Biochemist: An arginine on a target helix meets an aromatic ring, an amide and two acids from the binder. The target is a transcriptional repressor from Anaerosolibacter sp.: MKELNFDQKLTRNVELVLQVFQAKPFEIFDVIMLLEDINKDAPMMSQRTAYRAVERLMAIGRITCNDVVKGTRKYKLAEGNYCTLVCGKCGRKEQLEINKEITLYQKIYKDYGFAIRSATVKIYGKCSHAC

The starting binder is a nanobody, numbered sequentially rather than by an antibody scheme: QVKLEESGGGLVQAGGSLRLSCAASGSLSRFSLVGWFRQAPGKEREFVADIGIVSGGTYYADSVKGRFTIYRDNYKNTVYLQMNSLKPEDTAVYYCNAALYDSDDEYWGQGTQVTVSS

Structure prediction before any mutation:
Amino acid sequence: MKELNFDQKLTRNVELVLQVFQAKPFEIFDVIMLLEDINKDAPMMSQRTAYRAVERLMAIGRITCNDVVKGTRKYKLAEGNYCTLVCGKCGRKEQLEINKEITLYQKIYKDYGFAIRSATVKIYGKCSHAC
Amino acid sequence: QVKLEESGGGLVQAGGSLRLSCAASGSLSRFSLVGWFRQAPGKEREFVADIGIVSGGTYYADSVKGRFTIYRDNYKNTVYLQMNSLKPEDTAVYYCNAALYDSDDEYWGQGTQVTVSS
Repeated sequence: MKELNFDQKLTRNVELVLQVFQAKPFEIFDVIMLLEDINKDAPMMSQRTAYRAVERLMAIGRITCNDVVKGTRKYKLAEGNYCTLVCGKCGRKEQLEINKEITLYQKIYKDYGFAIRSATVKIYGKCSHAC
Repeated sequence: QVKLEESGGGLVQAGGSLRLSCAASGSLSRFSLVGWFRQAPGKEREFVADIGIVSGGTYYADSVKGRFTIYRDNYKNTVYLQMNSLKPEDTAVYYCNAALYDSDDEYWGQGTQVTVSS
């Protein structure tokens, strides 16, 4: 079975922005910080091009909007694929890494012809522990 | 093959308001950014405002911050530019631009004239 390639060919500019996040995987960026890093030696990227790249990276799930500080959006590298389990009784939340979600994406594509660009998963249930 | 149709331009007195519309022939979900540029006679085309289709994030040129508001209508595949406190220097042809989500391609409308008289 071929794996679906969710790292589809990125344009040059989107790759440049992704590389900034990947070089500092725990740092939180705004667009100005991204541009300062990319343009440090020469002007390589306009502000609009950076906005476009960030929008693409969020849409494919490679980065997330972490916060809004004083009207400025903050972004970070998405750390793997997680779902959140929410207990309907006690409200406890657990994060589970979704190794199986790649297989589900392939099944959805095969069965429905639907190419998933990104997904957010919340699972509501009841934990087996005494709440 | 994407078509963008602008409307809402016209003549308005300084201090007045207009709302521009950009209707896409298909779903907005194909785009990362939809926004507005403007070009006055004898000047280069300049950025005015963008909205991120997935994020809802808005971006403005400094010359229009606080006066212009960009937003989308979830029901109509349409992006709007609300222009308040208009000044004669806002006089230009306003172009809708839609940047594709999965390539460097983008599409332009044919433009709508905005004229602000004193």

Structural biologist: That is target Arg48, contacted by the binder's Phe37, Asn97, Asp50 and Glu106. Nearby, target Arg52 hydrogen-bonds to the CDR3 backbone, and target Glu55 to CDR2. All structures and binding effects here are computed predictions, not experimental measurements.

Biochemist: What does the first trial, Ser32Arg, Ser103Asn and Asp105Glu, do?

Structural biologist: Ser32 in CDR1 grazes target Arg52 and Glu55, while the two CDR3 residues make backbone hydrogen bonds to Arg52. The variant is inferior by the score, so the starting design remains the parent, our best so far. It has no reliable placement, and no single edit can be blamed.

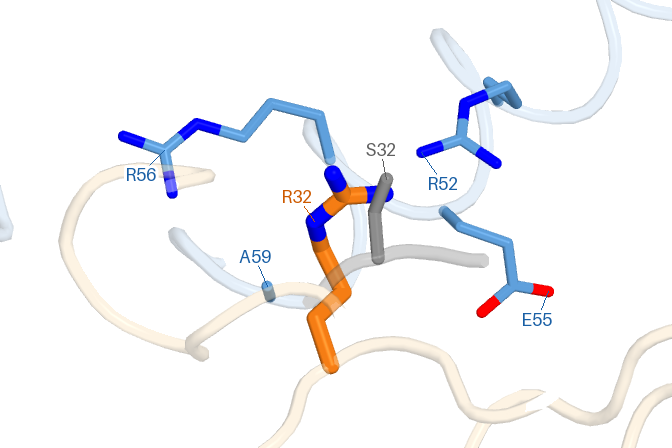
Ser32Arg near target Arg52, Glu55 and Arg56, with the old side chain gray, the new one orange and target residues blue. In every panel, a dashed line is a polar contact in that particular model; only those that persist from model to model count as bonds in the text.

Biochemist: And Ser32Lys alone?

Structural biologist: This replaces the same lightly touching serine and is predicted to weaken binding. The pose is uncertain, but a long side chain may not fit here.

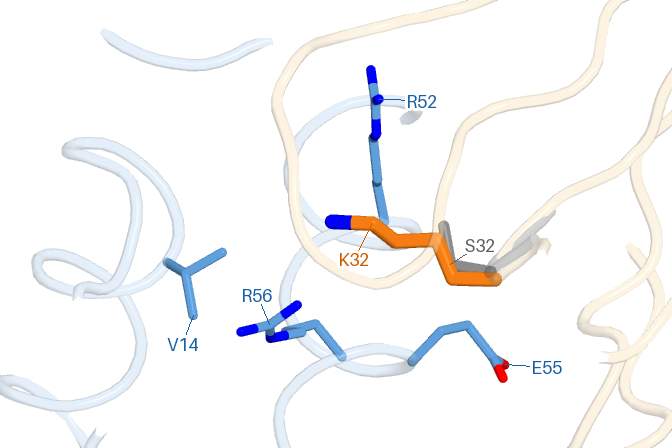
Ser32Lys, overlaid on the parent's pose, near target Arg52, Glu55 and Arg56.

Biochemist: What about Glu106Asp in CDR3?

Structural biologist: Glu106 forms a salt bridge with target Arg48. By the score the variant is about level, and the parent stays. The shorter acid bridges both Arg48 and Arg52, so an extra ion pair need not bring a gain.

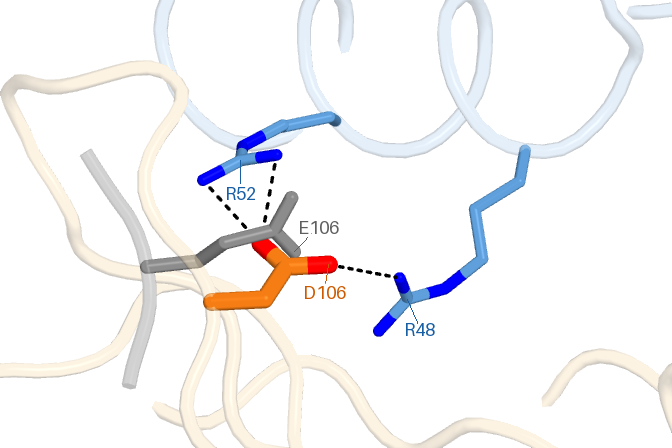
Glu106Asp with target Arg48 and Arg52.

Biochemist: Suppose Glu106Asp comes with Ser55Thr and Ser103Thr?

Structural biologist: Besides Glu106's bridge, this involves Ser55 in CDR2, hydrogen-bonded to target Glu55, and Ser103, bonded to target Arg52 through the backbone. The combination is superior by the score and becomes the parent.

Thr55 keeps its hydrogen bond, adds backbone bonds to target Glu55 and Arg73, and rests against Met58. Thr103 keeps its bond, and Asp106 bridges both arginines. The binder's Ile53 gains a backbone bond to Glu55, while Tyr59 loses its bond there. Threonine's extra methyl may seat CDR2 more snugly, though neither threonine is tested alone.

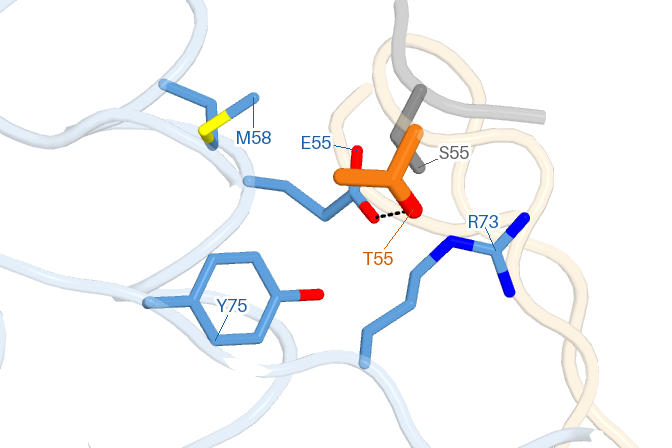
Ser55Thr among target Glu55, Met58, Arg73 and Tyr75.

Biochemist: How do Ser32Glu, Leu33Val and Asp102Ser fare?

Structural biologist: Ser32 now lies against target Arg52 and Glu55, Leu33 against Arg48, Tyr51 and Arg52, and Asp102 brushes Thr11 and Arg56. The model finds this variant far less likely to bind, with no dependable pose. Valine may lack leucine's reach, or glutamate may crowd position 32.

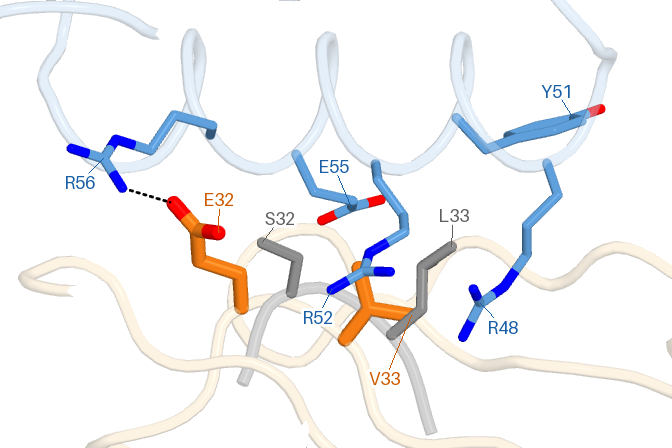
Leu33Val and Ser32Glu facing target Arg48, Tyr51, Arg52 and Glu55.

Biochemist: What happens with Asp50Ser?

Structural biologist: Asp50 in CDR2 sits against target Arg48 in a salt bridge. The edit is predicted to weaken binding greatly, and the parent stands. No pose is trustworthy, but a short, neutral serine presumably cannot replace a carboxylate as the arginine's partner.

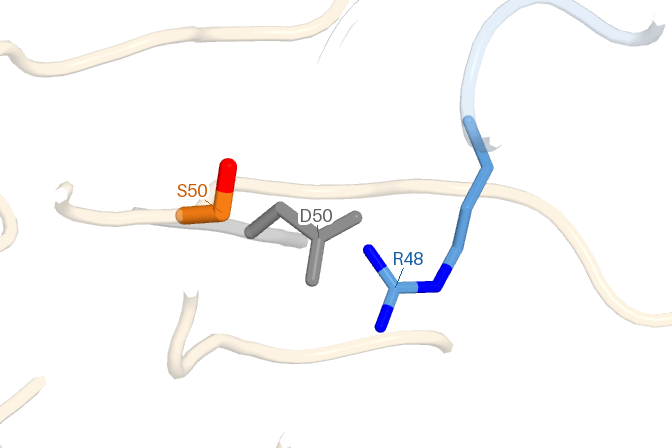
Asp50Ser beside target Arg48.

Biochemist: And Thr58Ser, Tyr59Pro and Leu100Arg?

Structural biologist: In CDR2, Thr58 skims target Arg73 and Tyr59 leans on target Tyr51; in CDR3, Leu100 has a backbone bond to Arg52. This variant is more likely to bind, by the model, and all three edits carry forward.

Pro59 still meets Tyr51, Ser58 has no steady contact, and Arg100 only grazes Arg52. The binder's Asp102 and Asp104 gain salt bridges to target Arg56 and Arg52 respectively, while Ser32, Ala99 and Asp104 lose some packing. CDR3 seems to shift, but the contacts do not single out a cause.

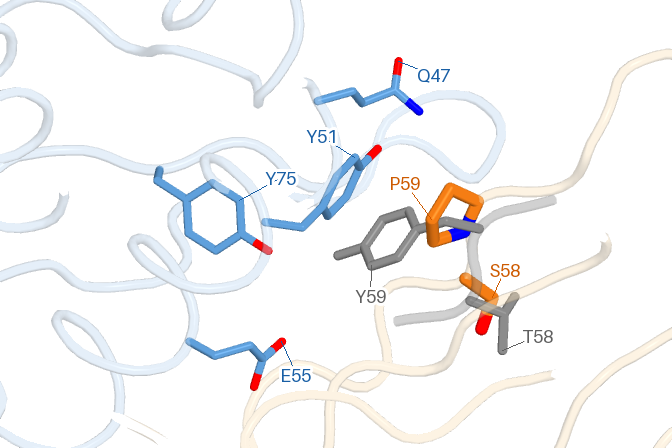
Tyr59Pro and Thr58Ser near target Gln47, Tyr51, Glu55 and Tyr75.

Biochemist: What follows from Gly56Arg, Pro59Lys and Asp104Ser?

Structural biologist: Gly56 in CDR2 lightly touches target Glu55 and Arg73, Pro59 meets Tyr51, and Asp104 pairs with Arg52. The result is far inferior by the score and cannot be placed reliably. Adding two positive charges and removing an acid may suit this arginine-rich surface poorly.

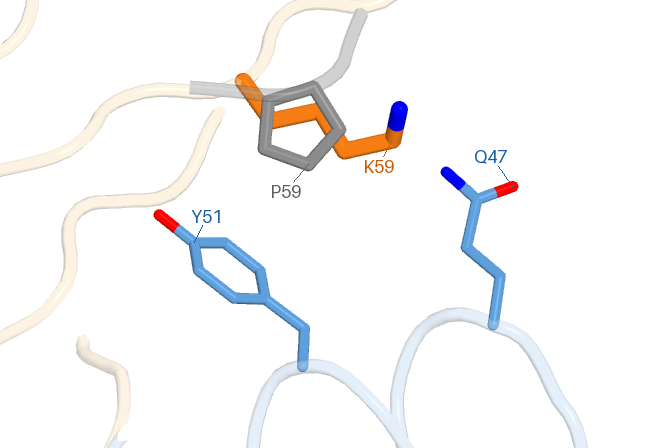
Pro59Lys near target Gln47 and Tyr51.

Biochemist: What about Ser32Asn, Gly52Lys and Gly56Gln?

Structural biologist: All three binder residues adjoin target Glu55, the serine closely and the CDR2 glycines slightly. The edits are predicted to weaken binding sharply. With no settled pose, crowding is only a guess, but each enlarges a small residue.

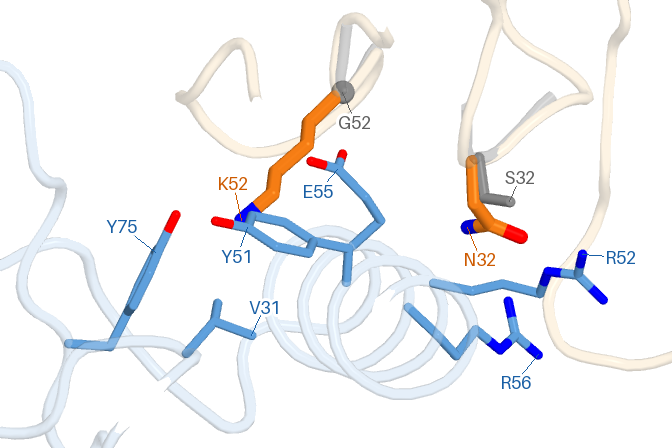
Gly52Lys and Ser32Asn, overlaid on the parent's pose, near target Tyr51, Arg52 and Glu55.

Biochemist: And Leu33Met, Gly57Tyr and Pro59Ile?

Structural biologist: Leu33 spans target Arg48, Tyr51 and Arg52, Gly57 brushes Arg73, and Pro59 contacts Tyr51. By the model, this design is much less likely to bind, and its position is unresolved. The replacements can all pack hydrophobically, so shape or loop geometry may be the trouble.

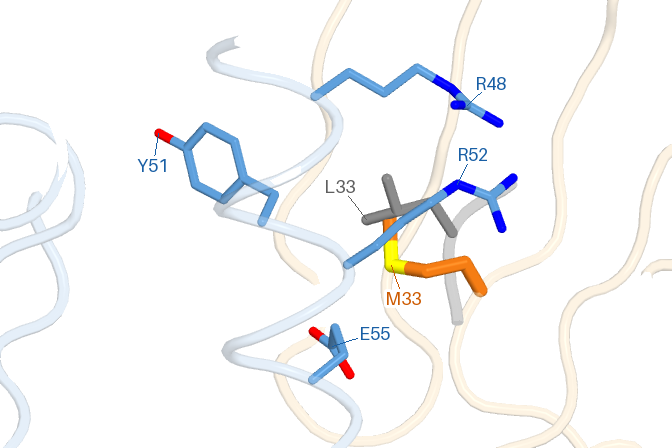
Leu33Met against target Arg48, Tyr51, Arg52 and Glu55.

Biochemist: How about Gly52Lys, Val54Pro and Gly57Trp, all in CDR2?

Structural biologist: The glycines make glancing contacts with target Glu55 and Arg73 respectively. Val54 has a backbone bond to Glu55 and nestles against Met58 and Ala59. The trio is far inferior by the score, without a credible pose. Proline lacks a backbone NH, and replacing glycines could also strain the loop.

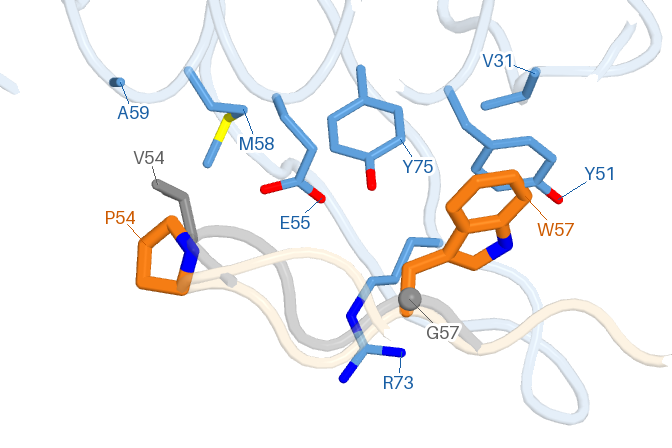
Val54Pro and Gly57Trp, overlaid on the parent's pose, near target Glu55, Met58, Ala59 and Arg73.

Biochemist: What does Asn97Leu do?

Structural biologist: Asn97 in CDR3 hydrogen-bonds to target Arg48. Predicted binding weakens greatly, so the parent is unchanged. The model cannot settle on a pose; leucine, similar in size, probably leaves the arginine short of a polar partner.

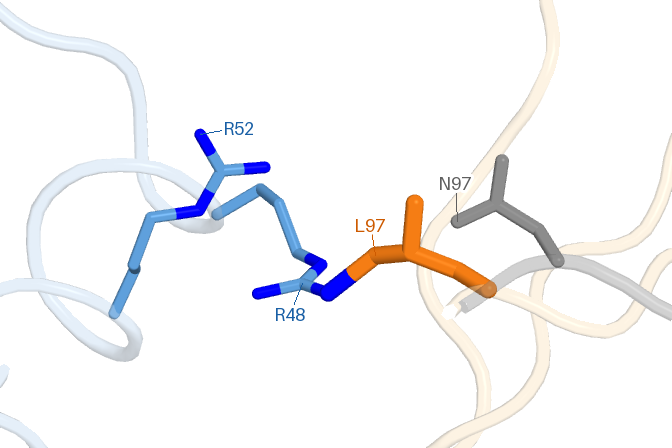
Asn97Leu near target Arg48 and Arg52.

Biochemist: And Tyr101Leu?

Structural biologist: Tyr101 in CDR3 lies across target Glu55, Arg56 and Ala59. The edit is predicted to strengthen binding greatly, giving a new parent.

Leucine touches the same three residues. The binder's Ser32 and Ala99 regain packing against target Arg52, and Asp104 against Thr11, while the salt bridges of Asp102 and Asp104 disappear. The smaller side chain may let the loop sit closer, with fit outweighing those ion pairs.

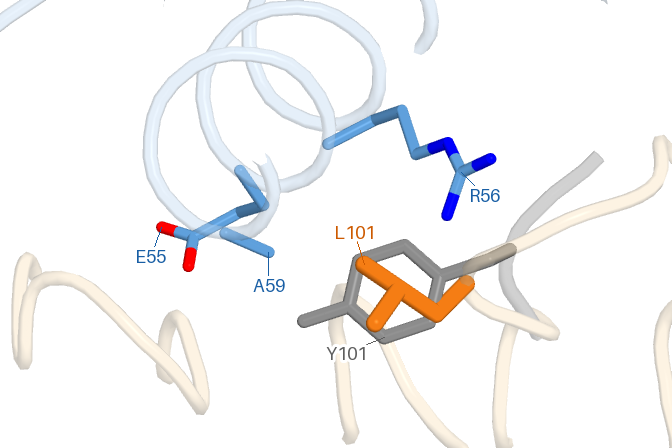
Tyr101Leu against target Glu55, Arg56 and Ala59.

Biochemist: What of Val54Leu, Ala99Pro and Asp106Leu?

Structural biologist: Val54 contacts target Glu55, Met58 and Ala59, Ala99 rests on Arg52, and Asp106 bridges Arg48 and Arg52. This variant is far less likely to bind, by the model, and finds no convincing placement. Losing the acid is a plausible cause, though the edits are not separated.

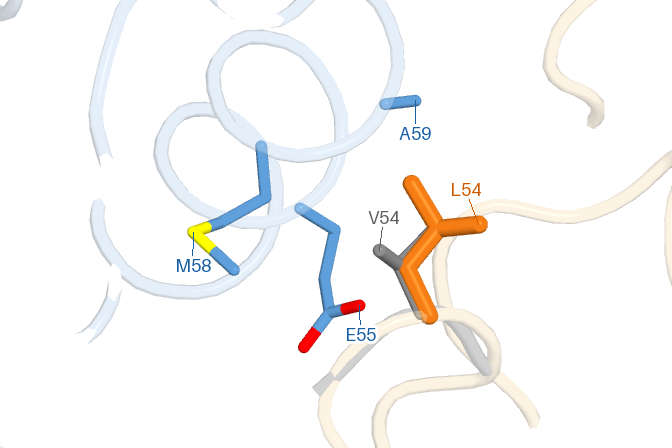
Val54Leu, overlaid on the parent's pose, near target Glu55, Met58 and Ala59.

Biochemist: And Gly56Arg, Pro59Glu and Ala99Val?

Structural biologist: Gly56 skims target Arg73, Pro59 meets Tyr51, and Ala99 adjoins Arg52. By the score the combination is far inferior, and its pose is unreliable. Extra bulk at 56 or 99, or charge at 59, could be responsible.

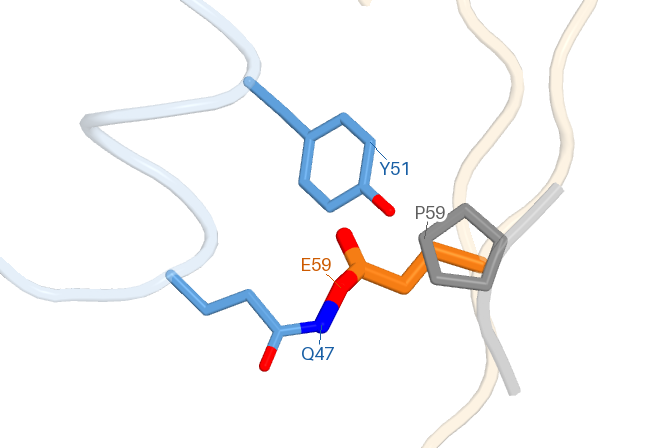
Pro59Glu near target Gln47 and Tyr51.

Biochemist: Which design is best overall?

Structural biologist: The parent carrying Ser55Thr, Thr58Ser, Tyr59Pro, Leu100Arg, Tyr101Leu, Ser103Thr and Glu106Asp. It is far superior to the start by the score, with a confidently predicted interface. Its sequence is: QVKLEESGGGLVQAGGSLRLSCAASGSLSRFSLVGWFRQAPGKEREFVADIGIVTGGSPYADSVKGRFTIYRDNYKNTVYLQMNSLKPEDTAVYYCNAARLDTDDDYWGQGTQVTVSS

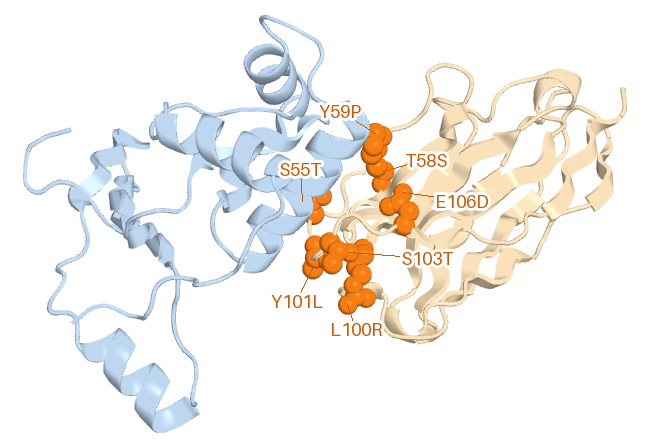
The final complex, target pale blue and binder pale orange, with side chains that differ from the start as orange spheres.

Biochemist: So what does this target want from a binder?

Structural biologist: The predictions favor polar partners for target Arg48: binder Asp50, Asn97 and either acid at 106, with Phe37 alongside. Target Arg52 takes backbone bonds from CDR3, and target Glu55 from binder Ile53, Val54 and Thr55. Modest nonpolar side chains cover the helix: Leu33 and Pro59 at target Tyr51, Val54 at target Met58, and especially Leu101 at target Arg56 and Ala59.

They disfavor removing Asp50's charge or Asn97's amide, and putting a long side chain at 32. Keeping Ala99 and the binder's glycines at 52, 56 and 57 also looks prudent, although that evidence comes only from combined edits.